Designing a minibinder against a Mesorhizobium GreA/GreB elongation factor

The binder covers a surface formed by a helix near the target's amino terminus and by a second stretch that runs from a strand through a loop into another helix. The target is a GreA/GreB family elongation factor from Mesorhizobium, possibly a single domain of it, and the binder is a 65-residue protein with three helices.

Target sequence: MPTIDSCQLTTKDYTILEVMRERHPIRDETFSSILQRKISSAVVMFREDIPANVVTLSSRVAYRVNDGPAETRIVAHDHMRGLVGMLLPITNPRGLALLGLAEGQSMSIPTADGSLETLTVHEVVY

Starting binder: MPELLRRLRKPKESYGGGDIDKFVNNLKAVAKDYENSKYKEEAEEVVEILIKAYREPYEEEKAAQ

Folding the sequences together gives this model.
């Protein structure tokens, strides 16, 4: 599908993002803009139909910020006890940005100082 | 957009006036159409997310009246 900010979301992940948009007051314009970009650009599929190289909730993802070192995190909606330091929740702008990206895909998002950082997915392990 | 999500996007006003049970029953009815499908579990998960997201605040709001 030809879009500038394309991403691929399961029906479950998309529903979670829509609920977040409806229930979350728009006080953080940066977060809200990323959320809207994900929702508006999503190609939505059932989990069975989504490619294995796409980040979904609970995926273990190796990614980079700009040209920095690769990091591996679990992109999550809810906290999972005992996984301290491994979780990257979708309430964090980086977690939200990674959701729905495929291996090799990038997304640029604003940082706190107003500059852009680019997130690139290297590998989706699960 | 999968038909599941299109059928679940009805306006909230359709369950206003204390008709939350009708809304919930509609969601469950939509999920039941997937009962014999390989998508059954995901359809049920989506419906449960929506029920949790909308029933709890609705009941809190009504109890405060």

All structures and binding effects here are computed predictions, not experimental findings. Mutations are always in the binder, and each mutant is compared with the baseline, the top-ranked design at that point.

1. Problem: What does E42M, in helix 3, do to the starting design?

Solution: Predicted binding is far weaker, and the baseline stands. The binder's Glu42 hydrogen-bonds to the backbone of target Thr11, Lys12 and Arg47 and to the Thr11 side chain, while resting against Phe46 and Arg47. Methionine yields no reliable bound structure, probably because it cannot replace a carboxylate that ties both stretches of the site together.

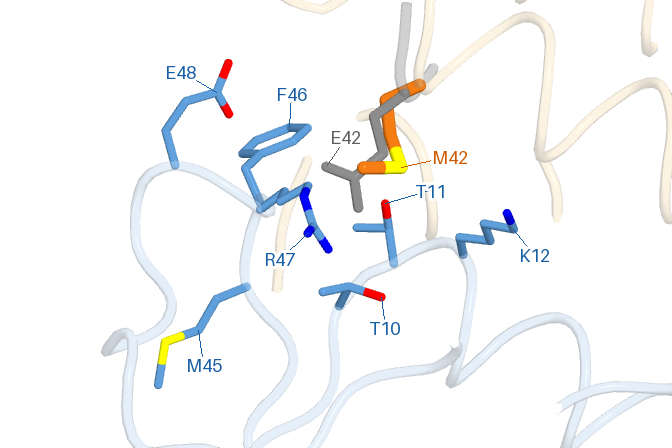
E42M near target Thr11, Lys12, Phe46 and Arg47, with the old side chain gray, the new one orange and target residues blue. The close-ups each come from a single predicted structure, whose polar contacts are dashed; the description keeps to bonds found in a majority of the models.

2. Problem: How does L5N in helix 1 fare with E45W in helix 3?

Solution: The mutant underperforms in silico and is dropped. The binder's Leu5 lies against target Thr11, Tyr14 and Val44, but asparagine reaches only Thr11. Tryptophan at 45 still touches target Lys12, without the glutamate's salt bridge. Either the lost nonpolar cover or the lost charge pair could be responsible.

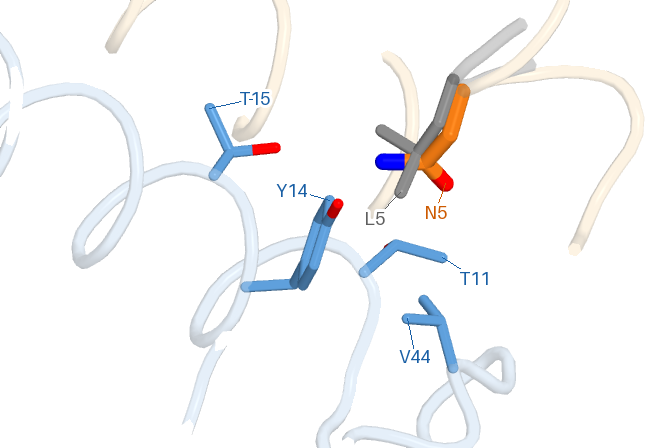
L5N beside target Thr11, Tyr14 and Val44.

3. Problem: What follows from N26D in helix 2?

Solution: Predicted affinity is higher, and N26D enters the baseline. Neither asparagine nor aspartate makes lasting contact with the target. Target Lys12 even loses its backbone hydrogen bond to binder Glu42 and its salt bridge to binder Glu45, so the contacts do not explain the gain.

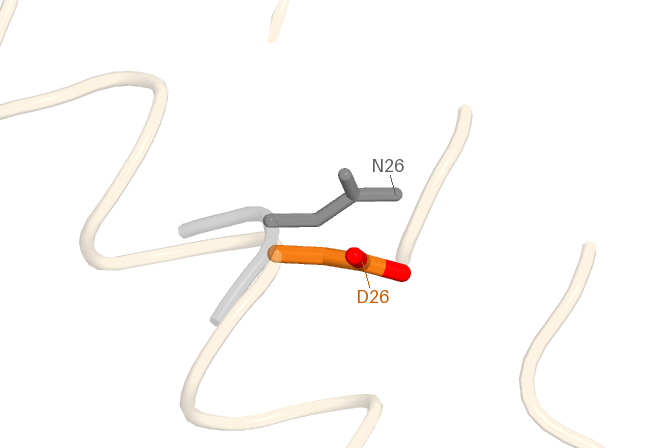
N26D, with no target residue near enough to draw.

4. Problem: How do P11I and Y15W, both in helix 1, compare with this baseline?

Solution: The pair ranks better, and both mutations are carried forward. Neither position engages the target, before or after. However, target Glu18 now pairs with binder Arg9 instead of binder Lys12, and binder Glu42 recovers its bond to the target's Lys12 backbone. Replacing a proline may help helix 1 settle, though the two mutations cannot be judged separately.

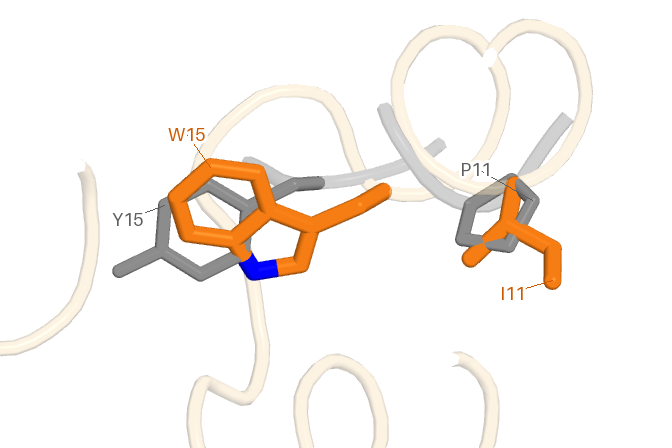
P11I and Y15W, with no target residue within drawing range.

5. Problem: What happens with V46H and I49L in helix 3?

Solution: Predicted binding is weaker, so neither is kept. Histidine retains the valine's contacts with target Thr11, Lys12 and Thr15 and adds hydrogen bonds to both threonines. Leucine, like isoleucine, meets target Lys12, Thr15 and Ile16. Yet binder Glu42 loses its bonds to the backbone of target Thr11 and Lys12, suggesting that the larger ring may gain its bonds at a neighbor's expense.

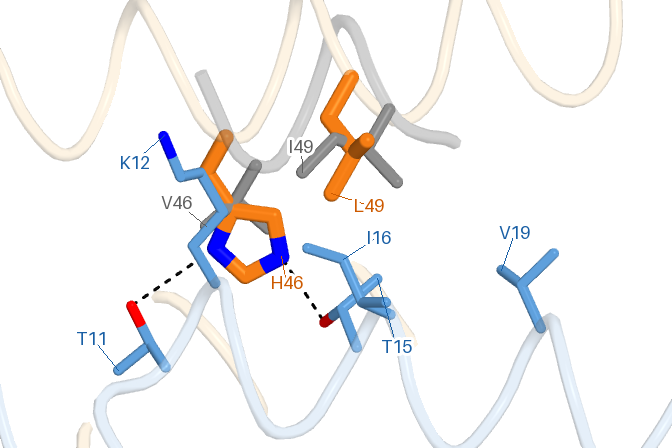
V46H and I49L beside target Thr11, Lys12, Thr15 and Ile16.

6. Problem: Where does Y39W, in the loop before helix 3, rank when combined with I49M?

Solution: It ranks worse, leaving the baseline unchanged. The binder's Tyr39 touches target Phe46 and Asp49 and hydrogen-bonds to the latter; tryptophan, lacking the hydroxyl, keeps only Phe46. Methionine preserves the isoleucine's partners, while binder Glu42 loses its bond to the target's Lys12 backbone. Extra bulk in the loop or a more flexible side chain at 49 could contribute.

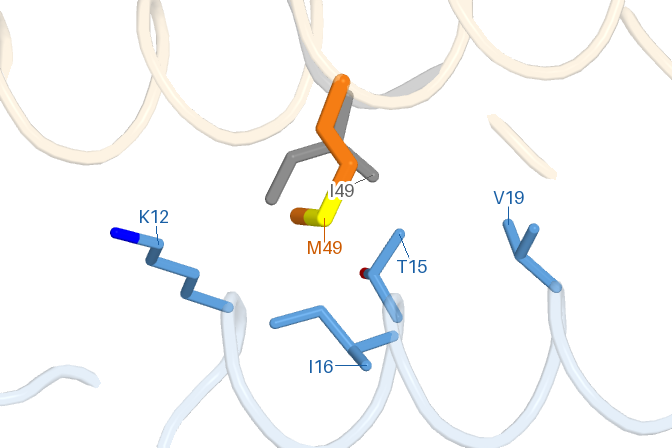
I49M beside target Lys12, Thr15 and Ile16.

7. Problem: What is the effect of Y39N together with K52Y in helix 3?

Solution: Predicted affinity is about the same, and the baseline remains. Asparagine keeps target Phe46 but gives up Asp49, and position 52 has no persistent partner as lysine or tyrosine. Binder Glu42 again loses its bond to the target's Lys12 backbone, while binder Lys38 gains a salt bridge to target Glu48. That bridge may compensate, but the lost bonds alone seem insufficient to explain the previous mutant's decline.

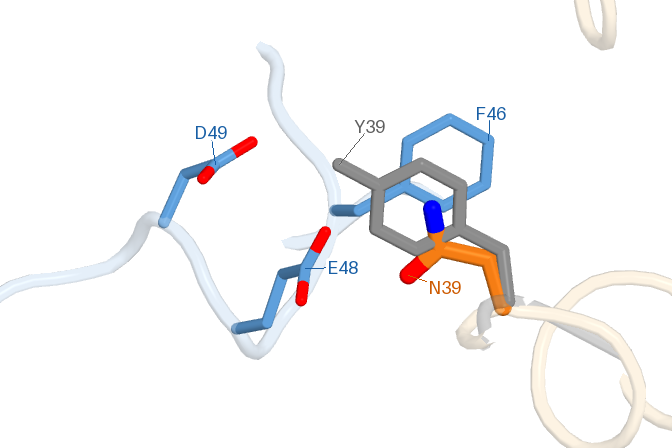
Y39N near target Phe46, Glu48 and Asp49.

8. Problem: How does helix 3 respond to I49V and K52Q?

Solution: The mutant performs on a par with the baseline in silico and is not adopted. Valine still reaches target Lys12, Thr15 and Ile16, so a smaller branched side chain appears adequate. Glutamine at 52 only grazes target Arg23, where lysine had no regular contact.

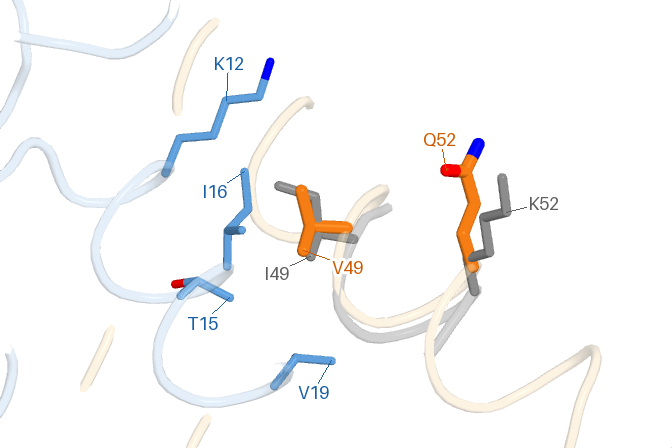
I49V and K52Q with target Lys12, Thr15, Ile16 and Val19.

9. Problem: What comes of R9K in helix 1 and R55E in helix 3?

Solution: Predicted binding is essentially unchanged, and neither is retained. The binder's Arg9 hydrogen-bonds to target Tyr14 and forms a salt bridge with Glu18; lysine sustains neither interaction. Position 55 stays out of the interface with either charge. New contacts from binder Tyr54 and Tyr58 to target Arg23 might offset the loss.

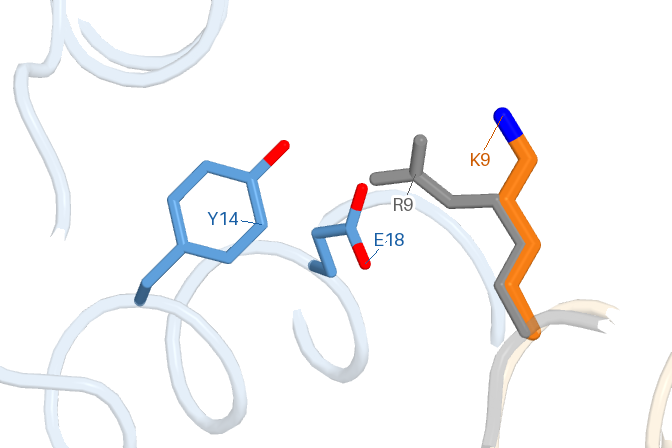
R9K near target Tyr14 and Glu18.

10. Problem: How do M1Y and P2L, in the binder's opening loop, affect the design?

Solution: Predicted affinity is lower, and both are discarded. The binder's Met1 covers target Tyr14 and Val44, whereas tyrosine merely brushes Tyr14. The binder's Pro2 fits against target Thr11, Val44 and Phe46, but leucine keeps only Phe46. Binder Leu4 and Leu5 shift their contacts, apparently without making up for the poorer fit on this largely nonpolar patch.

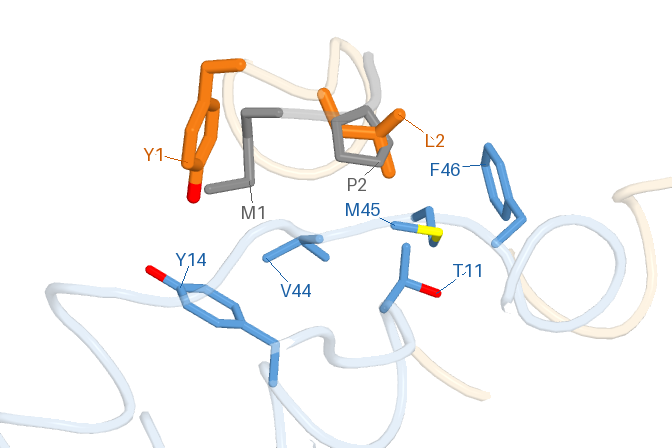
M1Y and P2L beside target Thr11, Tyr14, Val44 and Phe46.

11. Problem: What if R9K is paired with A29S in helix 2?

Solution: The mutant ranks level with the baseline, which stays. Lysine again forfeits the arginine's links to target Tyr14 and Glu18, and neither alanine nor serine at 29 engages the target. No new contacts compensate this time, suggesting that the arginine's interactions are dispensable.

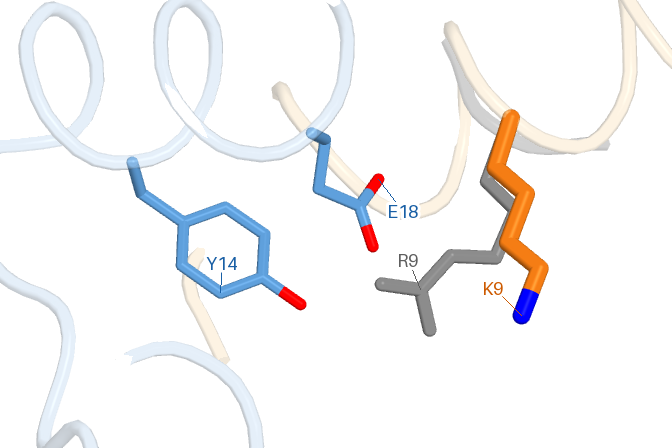
R9K shown with target Tyr14 and Glu18.

12. Problem: What results from K12M in helix 1 with V46N in helix 3?

Solution: Predicted affinity holds roughly steady, so the baseline is kept. Methionine replaces binder Lys12's salt bridge to target Glu22 with faint contact at Glu18 and Glu22. Asparagine hydrogen-bonds to target Thr11 and Thr15 but nestles only against Thr11, and binder Glu42 loses its bond to the target's Lys12 backbone. A small polar residue seems tolerable at 46, perhaps because its bonds repay the reduced packing.

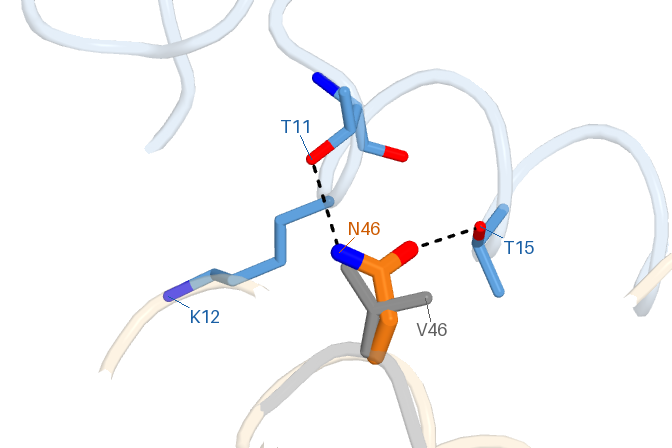
V46N beside target Thr11, Lys12 and Thr15.

13. Problem: How do E42L and A53D, both in helix 3, perform?

Solution: They underperform by a wide margin in silico and are rejected. No trustworthy complex emerges, so new contacts cannot be described. Leucine cannot make binder Glu42's hydrogen bonds, and aspartate puts a charge where binder Ala53 meets the nonpolar target Val19. Since E42M alone has a similar effect, losing the glutamate is probably sufficient, and the cost of A53D remains unknown.

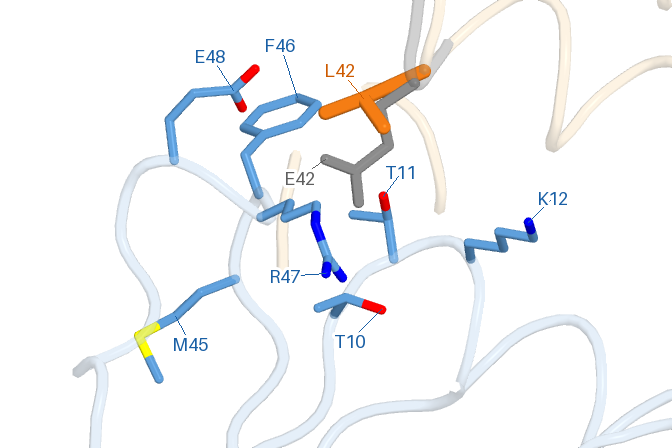
E42L near target Thr11, Lys12, Phe46 and Arg47.

14. Problem: What do R9N and A53L do together?

Solution: Predicted binding is weaker, and the baseline carries on. Asparagine trades the arginine's bonds for a glancing contact with target Glu18. Leucine keeps target Val19 and adds a backbone hydrogen bond with Arg23, but binder Tyr39, Glu42 and Ile49 each lose a contact. Because Arg9's bonds appear dispensable, the larger leucine displacing helix 3 is a plausible cause, though no mutant isolates it.

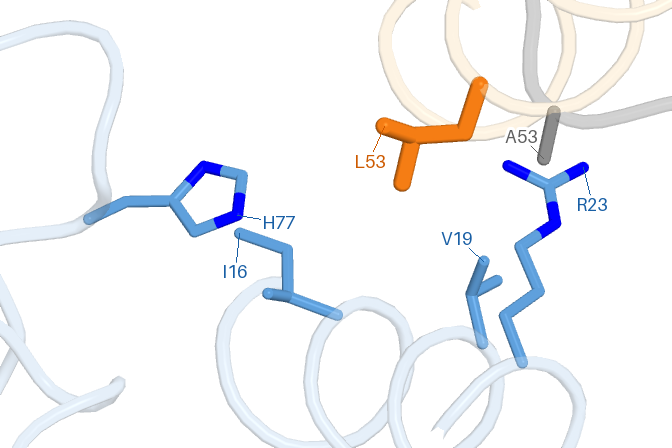
A53L near target Ile16, Val19 and Arg23.

15. Problem: Where does the combination of K12E and V46M rank?

Solution: It ranks worse and is set aside. Glutamate at binder position 12 loses the salt bridge to target Glu22 and may be repelled by that acidic area. Methionine at 46 touches target Thr11 and Lys12 but misses Thr15, and binder Met1 lets go of target Tyr14 and Val44. Charge reversal, a poorer fit at 46, or both could underlie the decline.

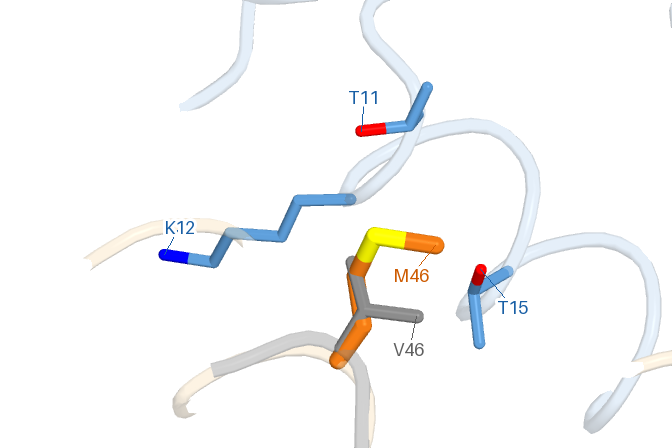
V46M beside target Thr11, Lys12 and Thr15.

16. Problem: And if V46M accompanies L5A?

Solution: Predicted affinity is much lower, so neither mutation survives. Alanine keeps target Thr11 but loses the leucine's contact with Tyr14. Methionine again misses target Thr15, as binder Ile49 now does too, and binder Glu13 comes close to the like-charged target Glu22. The steeper fall than with K12E suggests that shrinking Leu5 is costly, at least alongside V46M.

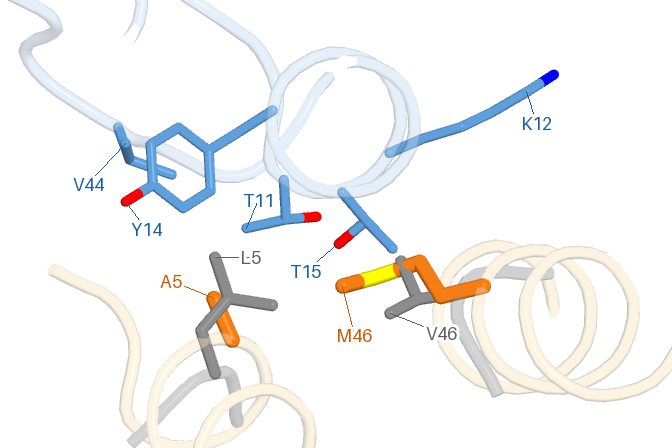
L5A and V46M with target Thr11, Lys12, Tyr14 and Thr15.

17. Problem: What is the outcome of L5T with E42A?

Solution: This mutant underperforms in silico, and the baseline is retained. Threonine keeps target Tyr14 but loses Thr11. Alanine gives up all the glutamate's hydrogen bonds and touches only target Phe46. The decline is milder than with methionine or leucine at 42, perhaps because a small side chain merely leaves this polar site empty while a large greasy one obstructs it.

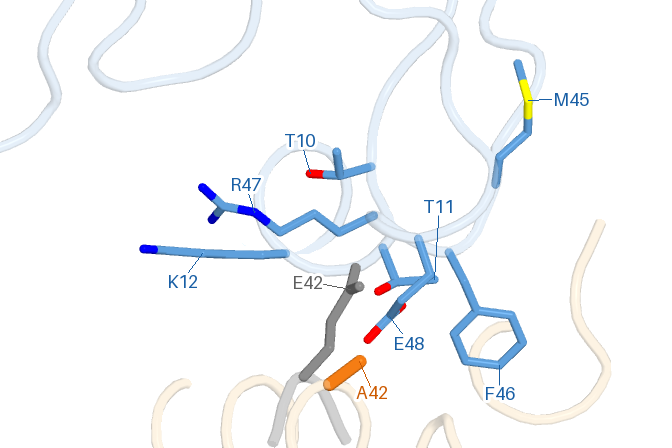
E42A near target Thr11, Lys12, Phe46 and Arg47.

18. Problem: What changes with F23L in helix 2 and P57A in helix 3?

Solution: Predicted binding is stronger, and both mutations join the baseline. Binder position 23 has no lasting target contact as either residue, and alanine at 57 only skims target Arg23, as proline does. Binder Glu60 gains a salt bridge to that arginine, while binder Lys12 and Tyr54 lose their bonds to target Glu22. Removing the proline may regularize helix 3 and position Glu60, but F23L could also contribute.

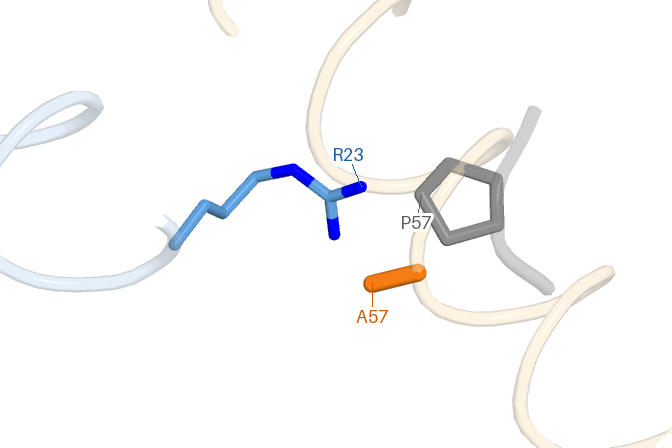
P57A near target Arg23.

This last mutant is the best overall and ranks far better than the starting design, with a confidently predicted interface. It carries P11I, Y15W, F23L, N26D and P57A, none of which makes firm contact with the target.

Final binder: MPELLRRLRKIKESWGGGDIDKLVNDLKAVAKDYENSKYKEEAEEVVEILIKAYREAYEEEKAAQ

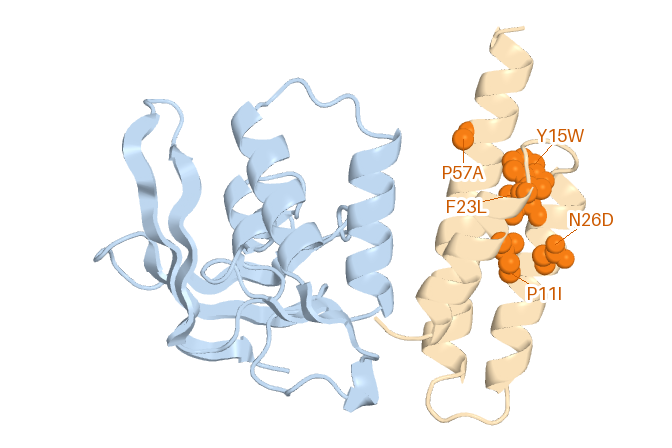
The final complex, with the target pale blue, the binder pale orange and side chains that differ from the start as orange spheres.

The predictions most clearly favor glutamate at binder position 42, bonding to the backbone of target Thr11, Lys12 and Arg47. They also favor nonpolar cover of target Thr11, Tyr14, Val44 and Phe46 by binder Met1, Pro2, Leu4 and Leu5, with binder Tyr34 and Tyr39 also against Phe46. Along the target's helix, from Thr11 to Val19, compact side chains fare best: valine or possibly asparagine at binder position 46, isoleucine or valine at 49, and alanine at 53.

Salt bridges at the edges look more negotiable, although the final model pairs binder Arg9, Glu45 and Glu60 with target Glu18, Lys12 and Arg23, respectively. The predictions argue against large nonpolar residues at 42 and, less surely because those mutations come in pairs, against shrinking Leu5 or enlarging positions 46 and 53. They favor keeping the central contacts intact and refining the binder around them, including replacing prolines within its helices.